The target was a CoA-binding domain-containing protein from Pseudomonadota.

Target sequence: MTDQTSNKDLTAILTTNRRIALVGASAKPDRPSYGVMKFLLNHGYEVIPVNPTLAGTEIHGRRVVATLAEAAPFDMLDLFRRPTEVLAPVREAIQLGAKTIWMQLGVINEDAAHEAENAGLTVIMNRCPAIEIPRLHISGPTP

Starting binder sequence: SEEEERRNKKADFRLLMRLVNVLQELKEKGASVEELKKVIREFRAKAKTEELKEALDGYEKALN

Predicted structure:
Amino acid sequence: MTDQTSNKDLTAILTTNRRIALVGASAKPDRPSYGVMKFLLNHGYEVIPVNPTLAGTEIHGRRVVATLAEAAPFDMLDLFRRPTEVLAPVREAIQLGAKTIWMQLGVINEDAAHEAENAGLTVIMNRCPAIEIPRLHISGPTP
Amino acid sequence: SEEEERRNKKADFRLLMRLVNVLQELKEKGASVEELKKVIREFRAKAKTEELKEALDGYEKALN
């Protein structure tokens, strides 16, 4: 099932969630997470790239952390992972007090979404901020 | 139809990521707003979904 979040709700999420933990971060320019991370940084979001293999290096000038806990506290978990691999980081984000779970284009996991929603988090699936922000004419997060 | 839409969204996502990289490179080289808009329009012509077309209209409008 695709995400049915209204444009008004999407705008509210993207204007109030400033600090983003980005799981599945990559230093390869042809990977979607690379381009989306740059887009978010250019729009005023604080993005913390998470990748155990790349920990200690930088992506777009941001130090990569090995674990999601090292990115905490954060408002939004942005997931660039296969749908079968999203449940564990979603559970971690719930425990770390995140407000929003954002699963990227092509990433849908209803079980993970239900767990997060039951814990009170907002869930977005199968969407990309690099599409929604320009489509909805959002400047970025508000202070 | 559902499979075609999924394929179109995937293709459009790849198209968008190429655009983001091209725009970044052009901005670093000092490209004019008009040059940037031209590139956005060229990519828009290749977009398969209305969602991406609307987003690219937003990208162009943000340059005003």

All structures and binding outcomes below were computed, and none was tested by experiment.

## Mutant 1: Val20Trp, Glu51Gln, Tyr59Phe

Val20Trp, Glu51Gln and Tyr59Phe yielded a looser predicted binder than the starting design, which remained the reference. The mutant could not be placed reliably on the target. In the reference, Val20 lay against the target's Gly35, Glu51 only grazed the target, and Tyr59 touched target Phe39 and Pro134 while hydrogen-bonding to the Ala130 backbone. Tryptophan may have been too bulky, and phenylalanine lacks the hydroxyl for such a bond, but the effects could not be separated.

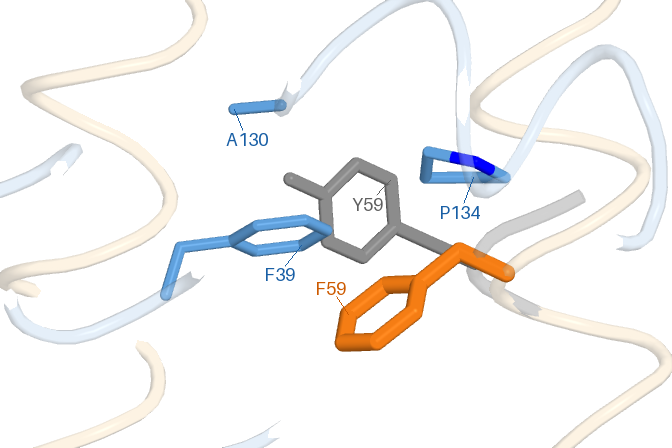
Tyr59Phe near target Phe39, Ala130 and Pro134, with the old side chain gray, the new one orange and target residues blue. Each close-up shows one of several predicted models, with close polar atoms joined by dashes; the text follows the consensus of the predictions, so the two can differ.

## Mutant 2: Arg6Gln

Arg6Gln was predicted to bind more tightly than the reference. Arg6, in the binder's first helix, had made no steady contact, whereas Gln6 hydrogen-bonded to Asn126 in a target loop. The shorter, neutral amide probably paired well with the asparagine, outweighing the lost contact between binder Gln24 and target Lys38. This mutant became the reference.

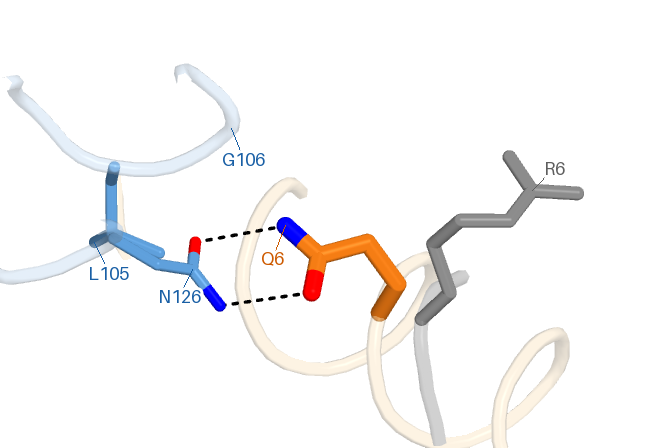
Arg6Gln with target Leu105, Gly106 and Asn126.

## Mutant 3: Ala55Ser

For the Ala55Ser variant, the modelled interface bound worse. Ala55, in the binder's third helix, rested against the target's Ile131 and Arg135. Serine kept both contacts and added a hydrogen bond to the Ile131 backbone, so the contacts alone did not explain the decline. The new bond may not have repaid the cost of taking a hydroxyl out of water. Alanine was retained.

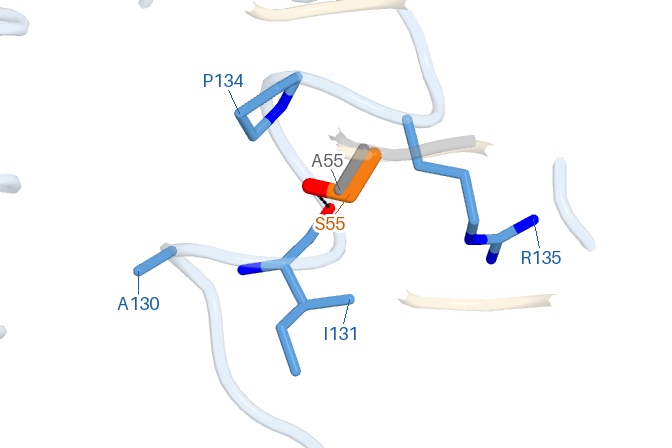
Ala55Ser with target Ala130, Ile131, Pro134 and Arg135.

## Mutant 4: Phe13Ala, Lys61Asn

With Phe13Ala and Lys61Asn, the binder appeared in the prediction to bind much less tightly. No dependable complex emerged. Phe13, in the first helix, had covered the target's Pro32, Val36, Leu105 and Cys128, while binder Lys61 merely brushed target His137. Shrinking residue 13 to a methyl group was the likelier cause, though it was not tested alone. The reference stood.

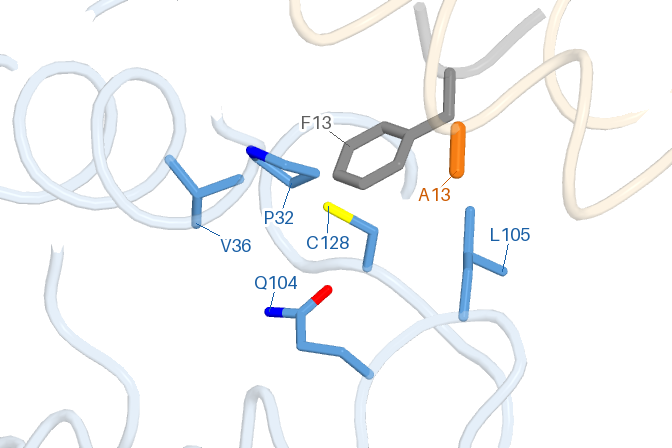
Phe13Ala with target Pro32, Val36, Gln104, Leu105 and Cys128.

## Mutant 5: Gln6Leu, Ala55Val, Gly58Thr

Put simply, Gln6Leu, Ala55Val and Gly58Thr made the predicted grip on the target far weaker. The binding position was unresolved. Leucine could not reproduce the Gln6 hydrogen bond to target Asn126. Valine and threonine added branched bulk to the third helix, where Ala55 had met the target's Ile131 and Arg135 and Gly58 had skimmed its Pro134 and His137. Any of these could have contributed, and none was kept.

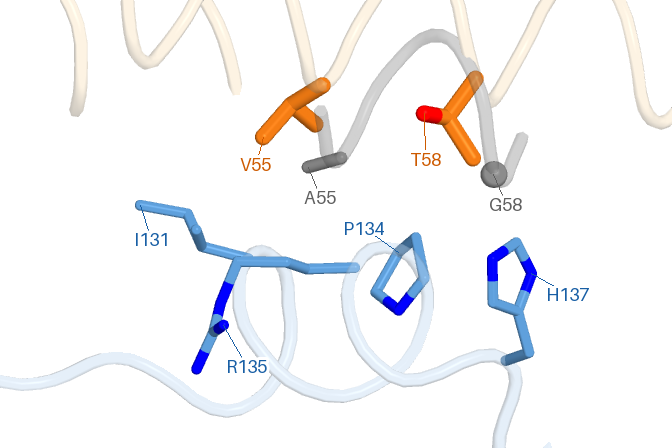
Ala55Val and Gly58Thr with target Ile131, Pro134, Arg135 and His137.

## Mutant 6: Leu16Gly

Leu16Gly yielded a far looser binder in the model. Leu16, in the first helix, had leaned on the target's helical Ala130 and Ile131. The mutant docked differently, leaving Gly16 in faint contact with target Leu105 and Gly106. This suggested that the leucine had anchored the binder, although glycine may also have weakened the helix. The mutation was dropped.

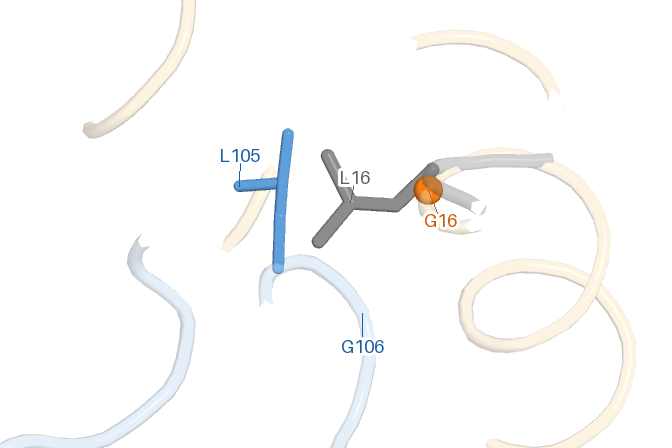
Leu16Gly with target Leu105 and Gly106, the old binder overlaid on the new pose.

## Mutant 7: Lys9Leu, Phe13Tyr, Ala55Met

Lys9Leu, Phe13Tyr and Ala55Met were flagged as probably much looser than the reference, according to the prediction. Leu9 kept the lysine's contact with target Leu105 and added Gly106. Tyr13 traded target Cys128 for Phe80 and hydrogen-bonded to Gln104 and the Leu105 backbone. Met55 still touched target Ile131 but met Arg127 in place of Arg135.

The binder also shifted. Its Gln6 lost target Asn126, its Glu54 left target Arg135, and its Lys10 approached the like-charged target Arg31. These costs apparently outweighed the new contacts, and the reference was unchanged.

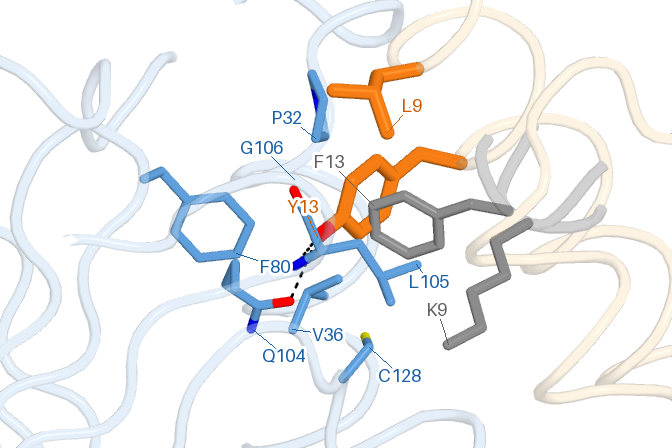
Phe13Tyr and Lys9Leu with target Pro32, Val36, Phe80, Gln104, Leu105, Gly106 and Cys128.

## Mutant 8: Met17Leu, Glu51Gln, Ala55Leu

For the Met17Leu, Glu51Gln and Ala55Leu variant, computed binding was far worse. No trustworthy arrangement was found. Met17, in the first helix, had lain across the target's Pro32, Gly35 and Val36. Leucine preserved its nonpolar character, whereas Gln51 removed a negative charge near target Arg135 and Leu55 greatly enlarged the alanine beside target Ile131. Crowding at 55 was plausible but unproven. The reference stayed.

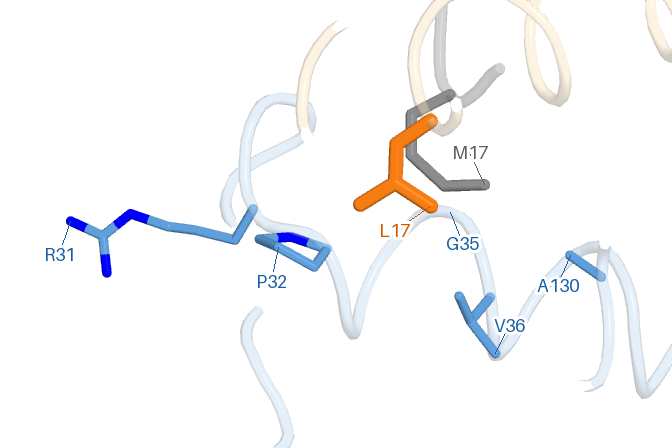
Met17Leu with target Arg31, Pro32, Gly35, Val36 and Ala130.

## Mutant 9: Gln6Glu, Phe13Ile, Glu51Gln

With Gln6Glu, Phe13Ile and Glu51Gln, the binder was expected to bind much less tightly. Its placement was uncertain. Glutamate replaced the amide that had bonded to target Asn126 with a charged group, and isoleucine's early branch may have fitted poorly where Phe13 had reached target Leu105 and Cys128. Glu51Gln again accompanied a decline, but never appeared alone. All were discarded.

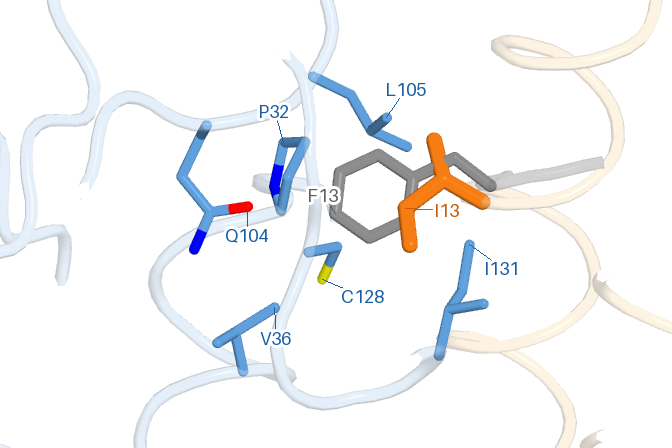
Phe13Ile with target Pro32, Val36, Gln104, Leu105, Cys128 and Ile131.

## Mutant 10: Met17Ile, Glu54Thr

Met17Ile and Glu54Thr made the binder stick far less tightly in the prediction. The model settled on no clear complex. Isoleucine may have followed the target's Pro32, Gly35 and Val36 less well than methionine, while threonine lacked the reach and charge that Glu54 had offered target Arg135. Both new residues also favor helices less than the old ones. Neither was carried forward.

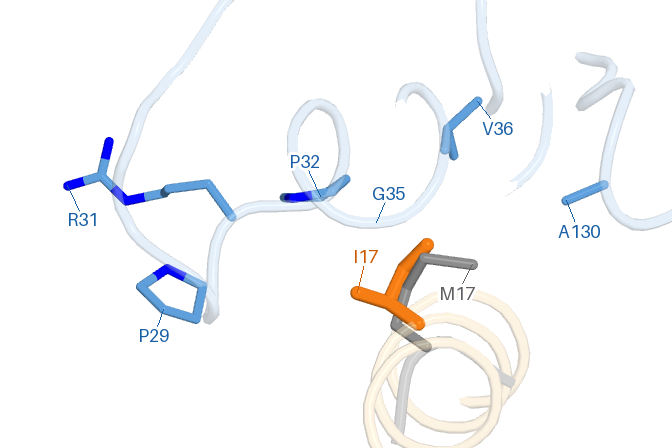
Met17Ile with target Pro29, Arg31, Pro32, Gly35, Val36 and Ala130.

## Mutant 11: Leu16Gln

Leu16Gln yielded a much looser predicted binder. It had no well-defined position on the target. Glutamine is similar to leucine in size, but its polar amide would be a poor partner for the target's Ala130 and Ile131. Together with Leu16Gly, this implied that position 16 needed nonpolar bulk. The reference still carried only Arg6Gln.

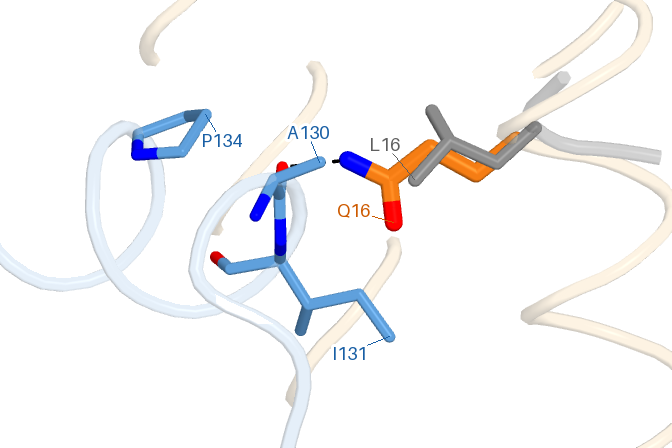
Leu16Gln with target Ala130, Ile131 and Pro134.

## Mutant 12: Phe13Gln, Leu16Phe

Phe13Gln with Leu16Phe was predicted to be far tighter than the reference. Phe16 kept the leucine's contacts with target Ala130 and Ile131 and extended to Phe39. Gln13 gave up target Val36 and Cys128, stayed against Pro32 and Leu105, and hydrogen-bonded to Gln104. Binder Val20 gained target Phe39 and binder Ala55 gained target Pro134, while binder Tyr59 lost Pro134 and its bond to the Ala130 backbone.

Moving the aromatic ring one turn along the helix may have filled the nonpolar surface better, though neither mutation could be credited alone. This mutant became the reference.

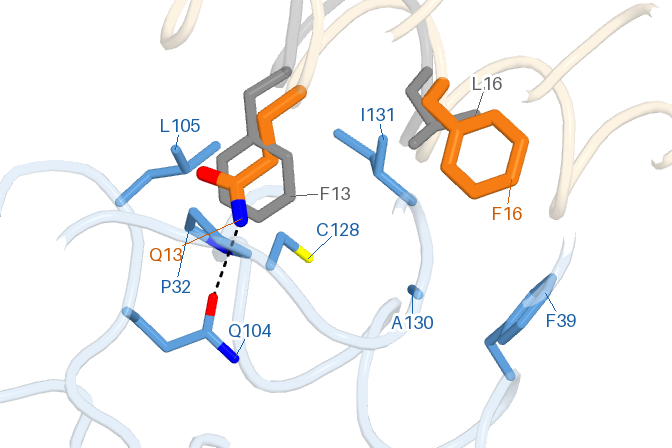
Phe13Gln and Leu16Phe with target Pro32, Phe39, Gln104, Leu105, Cys128, Ala130 and Ile131.

## Mutant 13: Met17Leu, Glu50Ala, Lys61Ala

For the Met17Leu, Glu50Ala and Lys61Ala variant, the modelled interface bound better. Met17 had by now touched only target Gly35 and Val36, and Leu17 reached Pro32 as well. Binder positions 50 and 61 made no steady target contact before or after, though alanine may have stabilized the third helix. Gln13 lost its bond to target Gln104, and binder Tyr59 left target Phe39.

Met17Leu, also present in mutant 8, was therefore acceptable in this setting, although its share of the gain was unknown. All three mutations entered the reference.

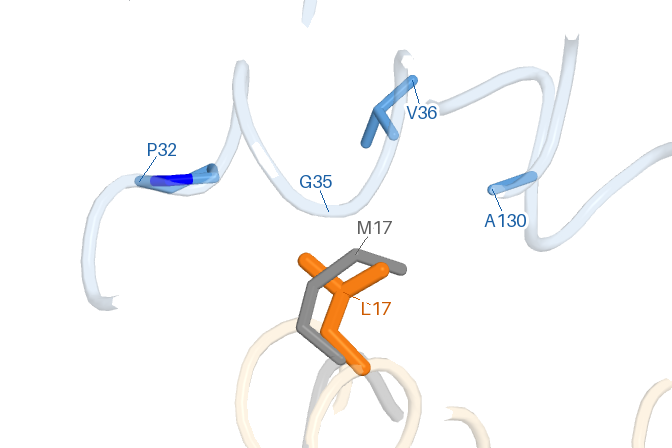
Met17Leu with target Pro32, Gly35, Val36 and Ala130.

## Mutant 14: Phe16Leu, Ala55Val

With Phe16Leu and Ala55Val, the binder appeared to bind much less tightly in the model. Phe16 had spanned the target's Phe39, Ala130, Ile131 and Pro134, but leucine kept only Ile131. Val55 lost Ile131 while retaining target Pro134 and Arg135. Binder Leu17 left target Pro32, and binder Glu54 lost its salt bridge to Arg135. A smaller anchor and a bulkier residue 55 may together have unseated the helices. The reference held.

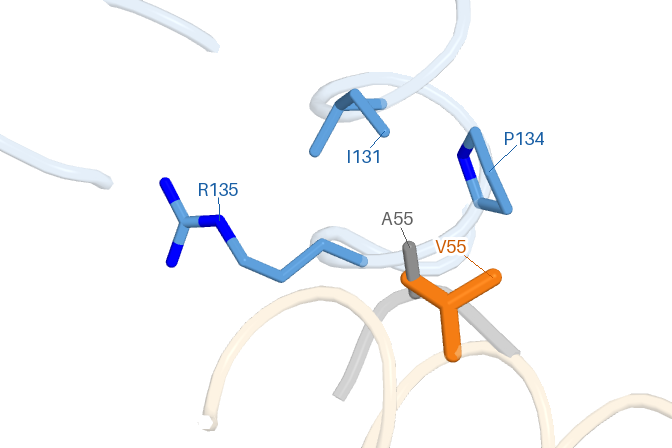
Ala55Val with target Ile131, Pro134 and Arg135.

## Mutant 15: Lys10Arg, Phe16Ile

Lys10Arg and Phe16Ile made predicted binding far weaker. Lys10 had rested on target Leu105, whereas Arg10 only grazed target Pro32. Of the phenylalanine's partners, Ile16 retained just Ala130. Again the binder's Leu17 lost Pro32 and its Glu54 lost the salt bridge. The same losses in both mutants lacking Phe16 suggested that the ring supported contacts beyond its own. Neither mutation was kept.

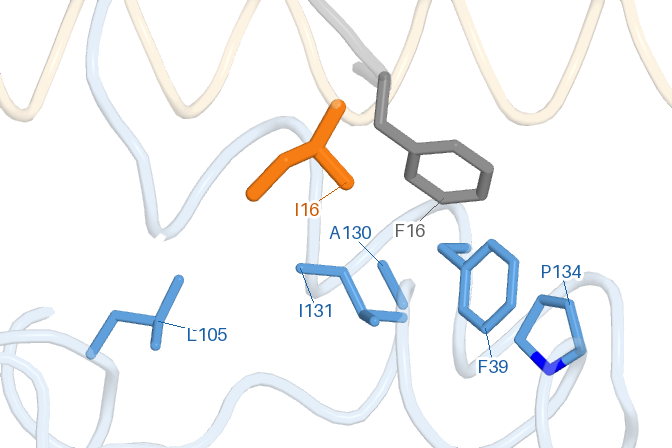
Phe16Ile with target Phe39, Leu105, Ala130, Ile131 and Pro134.

## Mutant 16: Lys10Thr, Val33Lys, Leu52Val

Lys10Thr, Val33Lys and Leu52Val yielded a looser computed binder. The short threonine lost the lysine's contact with target Leu105. Positions 33 and 52, in the second and third helices, had no steady target contact either way, but could have altered the binder's own fold. The binder shifted, its Gln24 gaining the target's Gly35 and Lys38 while its Gln6, Lys9 and Gln13 lost target Asn126, Leu105 and Cys128, respectively. The reference was retained.

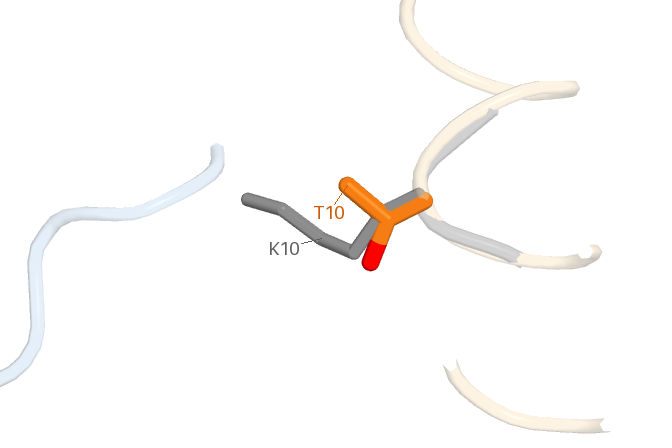
Lys10Thr with the old binder overlaid on the new pose and no target residue close enough to draw.

## What the predictions favored

The best design was mutant 13, carrying Arg6Gln, Phe13Gln, Leu16Phe, Met17Leu, Glu50Ala and Lys61Ala. Its interface was modelled with confidence, and it was predicted to bind far better than the start.

Final binder sequence: SEEEEQRNKKADQRLFLRLVNVLQELKEKGASVEELKKVIREFRAKAKTAELKEALDGYEAALN

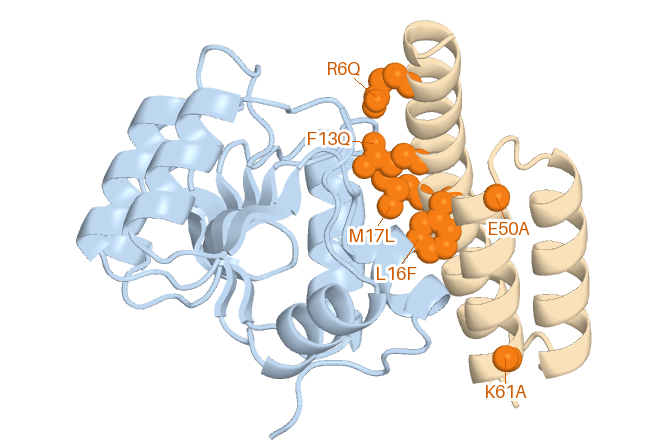
The final complex, with the target pale blue, the binder pale orange and side chains that differ from the start as orange spheres.

The predictions favored a nonpolar center on the binder's first helix. Phe16 covered the target's Phe39, Ala130, Ile131 and Pro134, with Leu17 against its Pro32, Gly35 and Val36, and Val20 against its Phe39. Earlier in that helix, long side chains with polar tips suited the target's loops. Gln6 bonded to target Asn126, Lys9 bonded to target Thr2, and Lys9, Lys10 and Gln13 lined target Leu105, with Gln13 also reaching Cys128.

On the third helix, they favored a small, nonpolar Ala55 against the target's Ile131, Pro134 and Arg135, with the acidic Glu51 and Glu54 beside that arginine and Glu54 forming a salt bridge.

The clearest things to avoid were glycine or a polar residue at binder position 16 and serine at 55. Mutants that enlarged Ala55, replaced Phe16 with an aliphatic residue, or replaced Gln6, Lys10 or either of those glutamates also had weaker predicted binding, though always alongside other mutations. Extra hydrogen bonds were no guarantee of a predicted gain, particularly when the binder shifted away from its existing contacts.